A binder for this site on palmitoyl-protein hydrolase faces a chemical problem: it must cover greasy helix surfaces and satisfy the backbone of an exposed strand, while accommodating the charged residues around them. The starting design, a 74-residue minibinder, lays its third strand along the target's strand and its helix against a target helix. All structures here are models, and every effect on binding is predicted from them, not measured.

Target: MGGAMALHLVYRYHQDVAGIFALSSFLNKDSVVYQAVENASQQPLPELLQCHGKVDELVFHSWAEETYSLLKKAGLSTSFHSFPDLNHQLCRQELELLRSWILKKVSL

Starting binder: MRIRELEKEDEEIGVRLIFILEFDDDNNLVGGPIKPRPEKKLTKGEKRRVRKLAEKFLDRFEELVEELRYENNQ

Computed backbone of the complex, before any changes:
């Protein structure tokens, strides 16, 4: 499960974080994380930022889109950022987005 | 899968920043929770101080990401 550990850690166990990000990763459609989000007793849940390369050949962009859609359906505040020319790698633009997003989350 | 923790604290205002970073088998950063949500309402001065702490923290975060990528390419 490429990169899904953070999603499990937060939404199943530690919902008291300021936010969470997930890069080039996805959840299976039958993941328990969706039920955990739906059943959460703590409101609001941490906001999720997903980032994914559009031309990713290891974790297809459509798998991450499905994860985003199912998490939104479960009630999660989330955003999905696509990078048109990015494969399965971390680029500087992605790091800059993460930096800005993290600063926003910890400054509130 | 690899987990790394980065922590910084400002003892004067009682704020602790903890990043728990997830890396895949190729040492690519793939996720991370950002802890904690502040437990108290901060003044504008305290918010600026937290931002400066976070900026130093993010510099260290970017160094760690580059170190792991370098190690993977050796």
């Amino acid at each position: 499960m490429g990169g899904a550990m953070a999603l499990h850690l937060v939404y199943r166990y530690h919902q008291d974080v300021a936010g969470i990000f997930a890069l080039s990763s996805f959840l299976n459609k039958d993941s328990v994380v969706y039920q955990a989000v739906e059943n959460a007793s703590q409101q609001p849940l941490p906001e999720l930022l997903q980032c994914h390369g559009k031309v990713d050949e290891l974790v297809f962009h459509s798998w991450a889109e499905e994860t985003y859609s199912l998490l939104k359906k479960a009630g999660l505040s989330t955003s999905f950022h696509s990078f048109p020319d990015l494969n399965h790698q971390l680029c500087r633009q992605e790091l800059e987005l993460l930096r800005s997003w993290i600063l926003k989350k910890v400054s509130l | 899968m690899r987990i790394r923790e980065l922590e910084k604290e400002d003892e004067e205002i009682g704020v602790r920043l903890i990043f728990i970073l997830e890396f895949d088998d190729d040492n690519n950063l793939v996720g991370g929770p950002i802890k904690p949500r502040p437990e108290k309402k901060l003044t504008k001065g305290e918010k600026r101080r937290v931002r400066k702490l976070a900026e130093k923290f993010l510099d260290r975060f970017e160094e760690l990401v580059e170190e792991l990528r370098y190690e993977n390419n050796q």

Each candidate is built on the baseline, the best design so far. Substitutions are always in the binder, and target residues are marked as such.

Problem: Is it true that Gly31 to Ala with Val65 to Ile would leave predicted binding unaffected?

Solution: No, it rises, and both substitutions enter the baseline. On the strand, Ala31 only grazes target Ala6, Phe21 and Ala22, as glycine did, and now Ala4 too. On the helix, Ile65 packs against target Leu90, which valine scarcely reached. Extra hydrophobic contact may help, though neither change is tested alone.

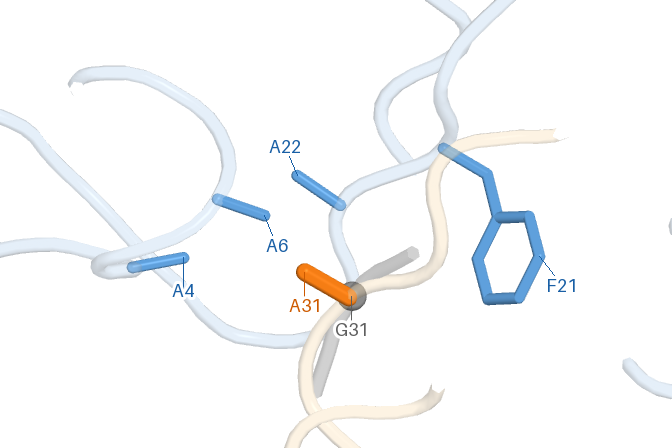
Gly31 to Ala near target Ala4, Ala6, Phe21 and Ala22, with the old side chain gray, the new orange and the target blue. Throughout, dashed lines are the polar contacts of just the one model drawn; the text goes by what most predictions agree on, which may be fewer bonds.

Problem: I'm deciding whether to order Asp59 to Glu. Is it predicted to bind better or worse than the baseline?

Solution: Worse, so Asp59 stays. This helix residue forms a salt bridge with target Arg99, whereas glutamate finds no steady partner. The charge is unchanged, so the longer chain probably misplaces it.

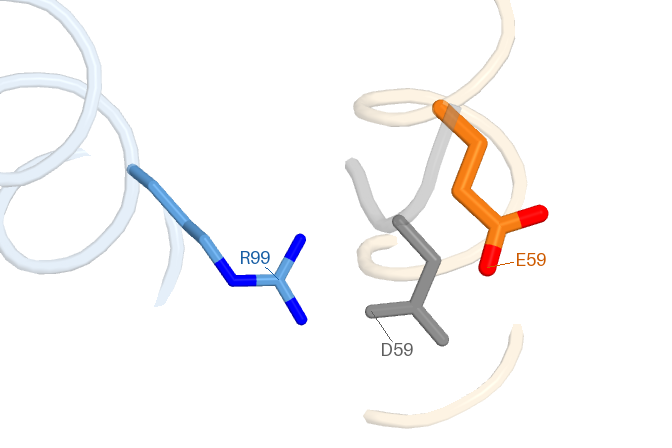
Asp59 to Glu beside target Arg99.

Problem: Is Leu21 to Ala with Glu62 to Asp a gain or a loss for predicted binding?

Solution: Seemingly a large loss, and the pair is dropped. Leu21, on the second strand, brushed target Phe21, while Glu62, on the helix, paired with target Arg92 and lay against Leu95. Both side chains shorten, but without a reliable model of the complex, the cause stays open.

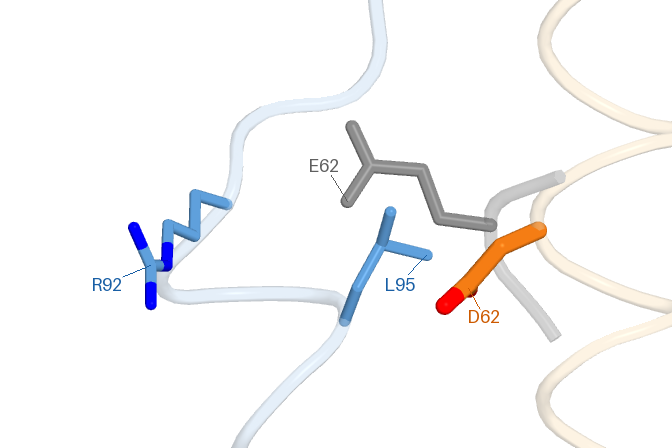
Glu62 to Asp with target Arg92 and Leu95.

Problem: Would Ala31 to Arg with Arg37 to Lys leave predicted binding unaffected?

Solution: No, it drops sharply, and the baseline stands. No dependable pose emerges. Arg37 had no steady target contact, so suspicion falls on placing a long, charged chain at position 31, close to target Ala6 and Phe21.

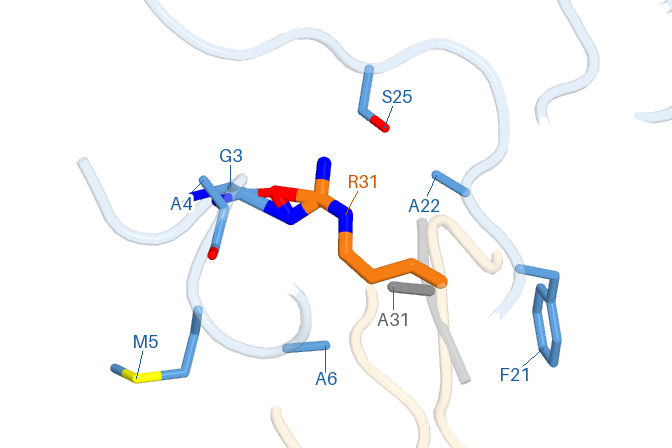
Ala31 to Arg among target residues including Ala6, Phe21 and Ala22.

Problem: Should I expect Ala31 to Trp to bind better or worse?

Solution: Worse; predicted binding drops, and Ala31 stays. Tryptophan reaches target Phe21, Trp101, Ile102 and Val106, but the binder shifts. The backbone hydrogen bonds from Val30 to target Leu23 and from Gly32 to target Phe21 disappear. The ring apparently gains its packing at the expense of strand pairing.

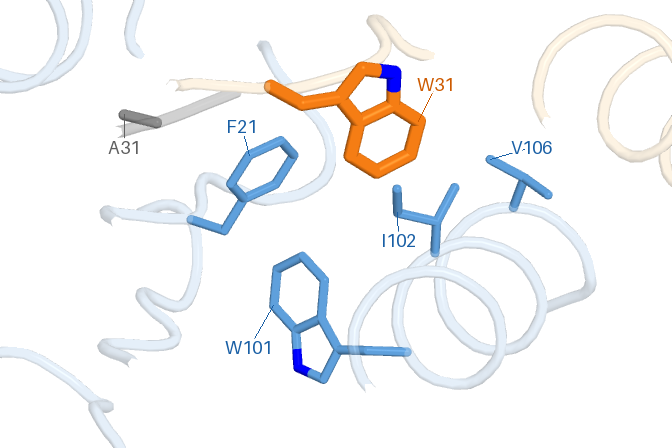
Ala31 to Trp near target Phe21, Trp101, Ile102 and Val106, with the old binder overlaid on the new pose.

Problem: Would you call Pro33 to Ile a gain or a loss?

Solution: A predicted gain, and Ile33 joins the baseline. Proline rested on target Ala6 and Val10. Isoleucine keeps those and adds Leu9, Val17 and Ile20. Its branched hydrocarbon suits a strand and probably fills this greasy patch more completely.

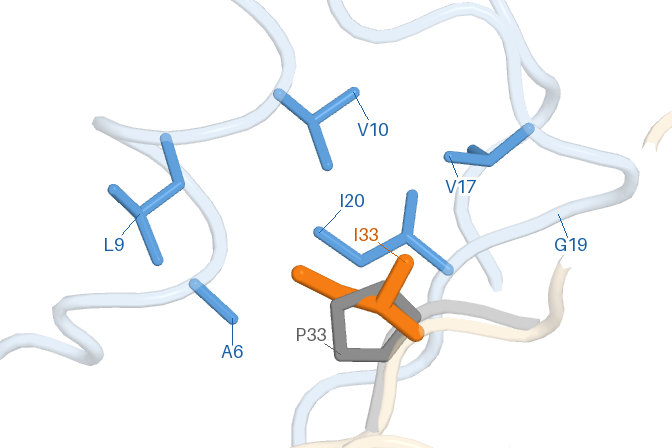
Pro33 to Ile among target Ala6, Leu9, Val10, Val17 and Ile20.

Problem: Is it true that Ala31 to Val with Ile34 to Arg would make no difference?

Solution: No, predicted binding falls steeply, and neither is kept. Ile34 made backbone hydrogen bonds to target Ala18 and Gly19 and packed against Phe21, Trp101 and Ile102. In a shifted pose, arginine trades these for target His14, Asp16 and Val17, while Val31 bonds to the backbone of target Phe21 and meets Leu98. A new salt bridge to Asp16 seems poor compensation, though either substitution could cause the shift.

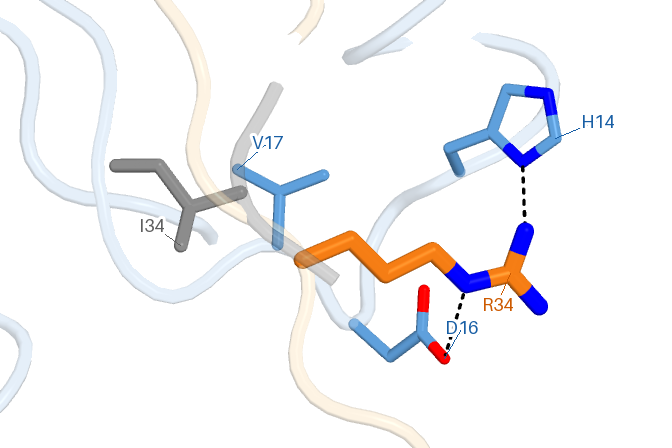
Ile34 to Arg near target His14, Asp16 and Val17, with the old binder overlaid on the new pose.

Problem: Before I order Ile34 to Val with Glu62 to Asn, is it predicted to bind better or worse?

Solution: Neither, so the baseline stands. Val34 covers less surface but retains the backbone bonds and touches target Ala18 and Ile102. Asn62 gives up the salt bridge that Glu62 now makes with target Arg99, suggesting that this bridge is dispensable.

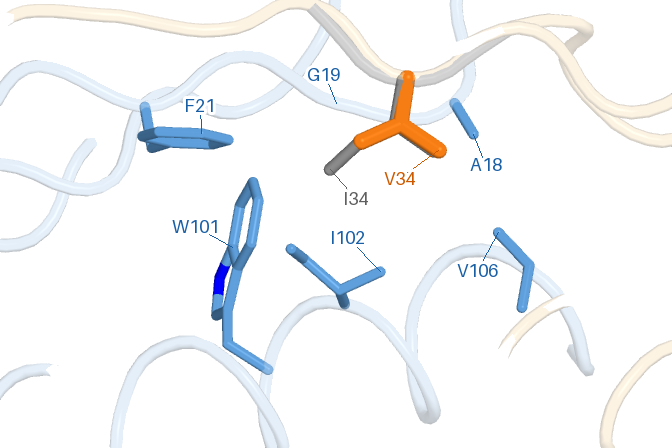
Ile34 to Val near target Ala18, Gly19, Phe21 and Ile102.

Problem: Is Ile34 to Trp a gain or a loss, in your view?

Solution: Seemingly a wash in the prediction, and Ile34 stays. Tryptophan preserves the backbone bonds while exchanging target Phe21, Trp101 and Ile102 for Lys105 and Val106. This position appears to accept nonpolar side chains of quite different sizes.

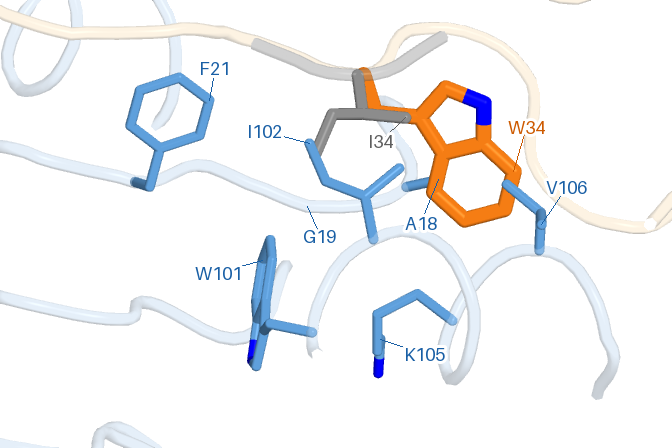
Ile34 to Trp near target Ala18, Ile102, Lys105 and Val106.

Problem: Would Arg51 to Lys leave predicted binding unaffected?

Solution: Yes, essentially, and it is not adopted. On the helix, arginine lay against target Leu103; lysine merely skims Leu103 and Ser107. That packing seems to contribute little.

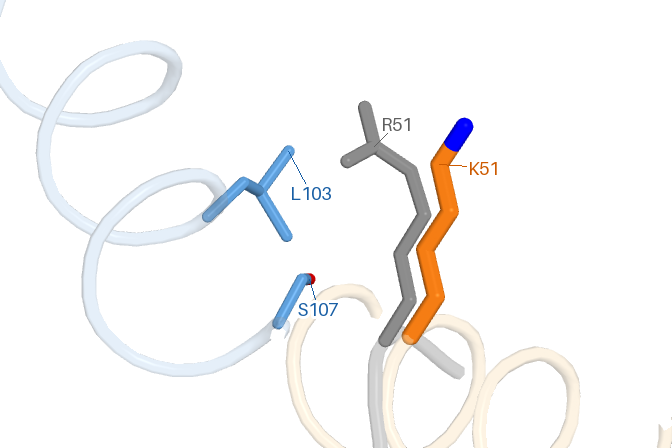
Arg51 to Lys beside target Leu103 and Ser107.

Problem: I'm considering Asp24 to Ser with Leu58 to Gln. Is predicted binding better or worse?

Solution: Much worse, so both are discarded. Leu58, on the helix, packed against target Arg99, Ile102 and Leu103; glutamine keeps only Arg99, and the binder shifts. The loop residue Asp24 had just a glancing contact with target His88, which serine loses. A polar amide on a hydrophobic surface is the likelier cause, though it is not isolated.

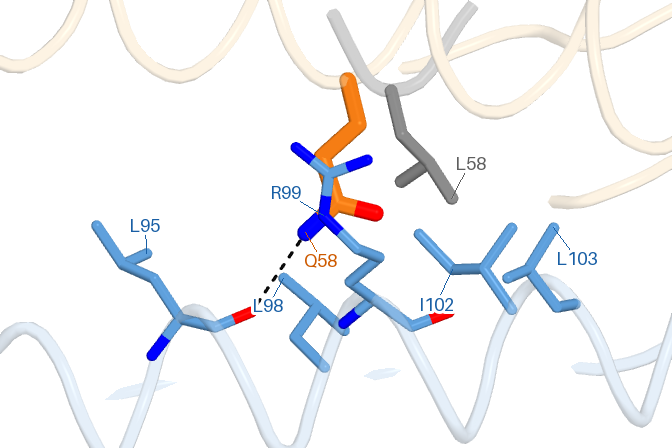
Leu58 to Gln near target Arg99, Ile102 and Leu103.

Problem: Does Lys35 to Val count as a gain or a loss?

Solution: Neither, as modelled, and Lys35 stays. Lysine rests on target Val17, while valine only brushes Val17 and Ala18. Neither the charge nor the length looks essential at this strand position.

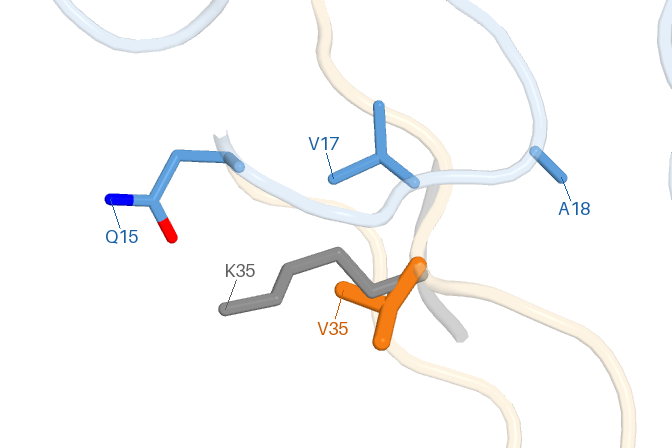
Lys35 to Val near target Gln15, Val17 and Ala18.

Problem: Is it true that Leu29 to Phe with Ile34 to Met would leave predicted binding unaffected?

Solution: Yes, essentially, so the baseline is retained. In the loop, Phe29 covers target Phe21 and Leu23 just as leucine did. Met34 keeps the backbone bonds and target Ile102, trading Phe21 and Trp101 for Lys105 and Val106. Both preserve the nonpolar character of their positions.

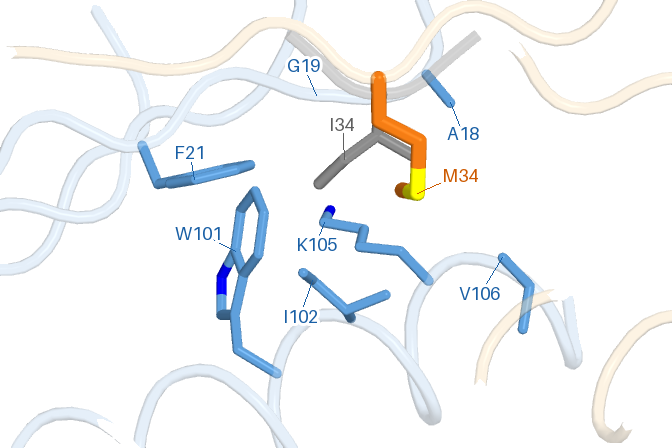
Ile34 to Met near target Ala18, Ile102, Lys105 and Val106.

Problem: If I order Glu22 to Asp with Ala31 to Pro, should I expect better or worse binding?

Solution: Far worse, by prediction, and neither is kept. From the second strand, Glu22 hydrogen-bonded to the backbone of target Met5 and Ala6; in a shifted pose, aspartate binds Met1 and Gly2 instead. Pro31 packs on target Phe21, but Val30 loses its backbone bond to target Leu23. Shorter reach and proline's poor fit in a strand could both contribute.

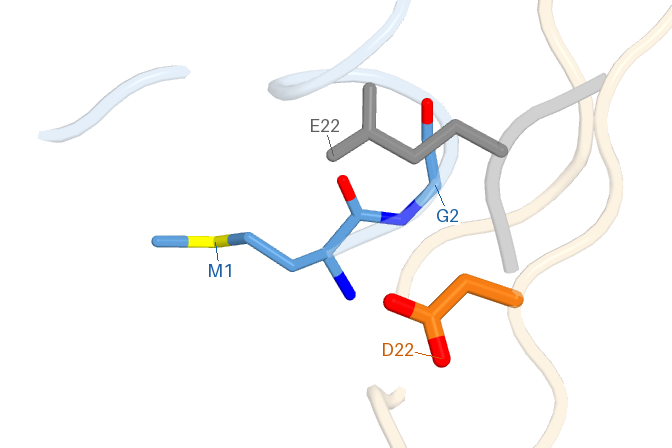
Glu22 to Asp near target Met1 and Gly2, with the old binder overlaid on the new pose.

Problem: Would you judge Pro36 to Leu a gain or a loss?

Solution: A predicted gain, and Leu36 enters the baseline. Proline hardly reached target Ala18, whereas leucine packs against target Val106. Next door, Arg37 gains a hydrogen bond to the backbone of target Asp16. Added hydrophobic contact and a less constrained strand may both help.

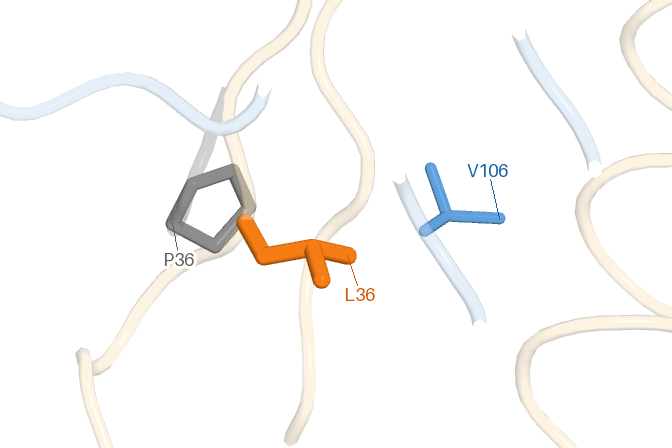
Pro36 to Leu beside target Val106.

Problem: Would Gly32 to Met with Arg51 to Tyr leave predicted binding unchanged?

Solution: No, it drops heavily, and the baseline stands. Met32 keeps the backbone bond to target Phe21 and adds packing on Phe21, Leu98 and Ile102, but Leu29 and Ile34 both lose hold of that phenylalanine. Tyr51 lies on target Leu103 as arginine did. Crowding at position 32 is plausible but unproven.

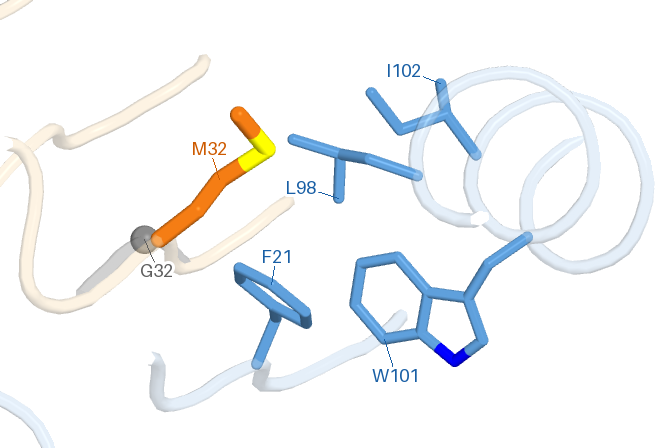
Gly32 to Met among target Phe21, Leu98, Trp101 and Ile102.

Problem: I'm weighing Pro38 to Val with Arg51 to His. Is it predicted to bind better or worse?

Solution: Better, and both join the baseline. Val38 grazes target Leu108, where proline had no steady contact, and His51 loosens the contact with target Leu103. These slight contacts hardly explain the gain, although nearby Leu36 now packs on target Leu108 too.

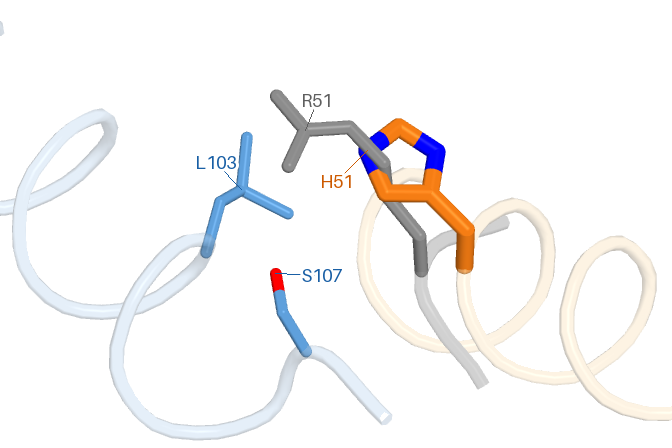
Arg51 to His beside target Leu103 and Ser107.

Problem: Is Glu22 to Leu with Gly32 to Gln a gain or a loss?

Solution: A large predicted loss, so both are dropped. Leucine touches target Gly2 and Ala6 but cannot make glutamate's side-chain hydrogen bonds. The binder adopts a different pose, with the Gln32 backbone paired to target Leu23 instead of Phe21. Either substitution could upset the strand alignment.

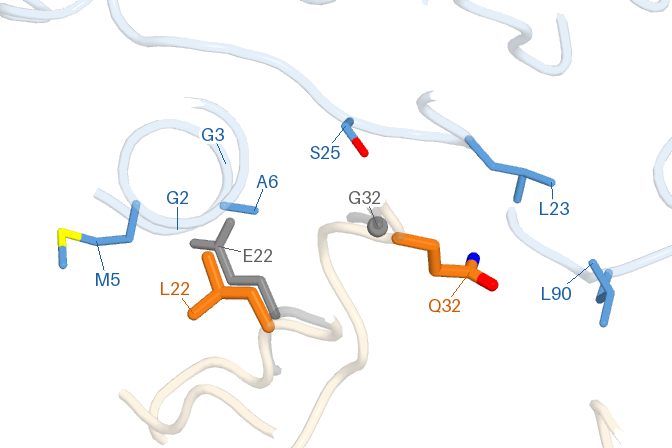
Glu22 to Leu and Gly32 to Gln near target Gly2, Ala6, Leu23 and Ser25, with the old binder overlaid on the new pose.

Problem: Is it true that Leu29 to Phe with Lys47 to Ile would leave predicted binding unaffected?

Solution: No, it drops, and neither is kept. Phe29 again covers target Phe21 and Leu23. On the helix, Ile47 loses lysine's packing on target Leu108 and only skims Ser107, while Leu58 loses target Ile102 and Leu103. Since Phe29 appeared harmless earlier, Ile47 is the likelier cause.

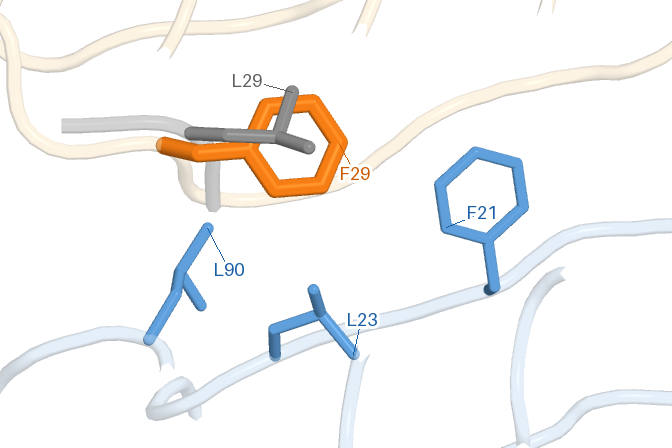
Leu29 to Phe near target Phe21, Leu23 and Leu90.

The best design carries Ala31, Ile33, Leu36, Val38, His51 and Ile65. Its interface is modelled with confidence, and it is predicted to bind far better than the starting binder.

Final binder: MRIRELEKEDEEIGVRLIFILEFDDDNNLVAGIIKLRVEKKLTKGEKRRVHKLAEKFLDRFEELIEELRYENNQ

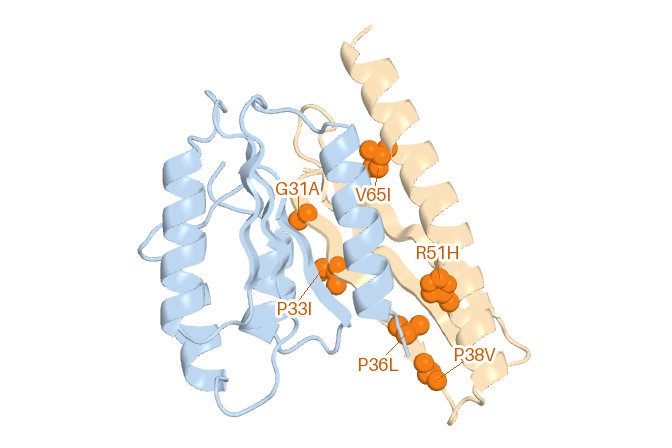
The final complex, with the target pale blue, the binder pale orange and the substituted side chains as orange spheres.

The predictions favor a binder whose Val30, Gly32 and Ile34 pair backbone to backbone with the target strand from Ala18 to Leu23. They favor small residues at binder positions 31 and 32, isoleucine at 33 for the patch around target Val10, and leucine at 36 against target Val106 and Leu108. Positions 29 and 34 appear to accept various nonpolar side chains.

Beyond that strand, the favored design has Leu58 on target Ile102 and Leu103, Lys47 reaching target Leu108, Asp59 paired with target Arg99, and Glu22 bonded to the backbone of target Met5 and Ala6. The predictions argue against bulk at 31 and a longer acid at 59. Less certainly, because these came in pairs, they discourage enlarging Gly32, replacing Glu22, or putting polar side chains at 34 and 58. Added contact seems most useful when it leaves the strand pairing intact.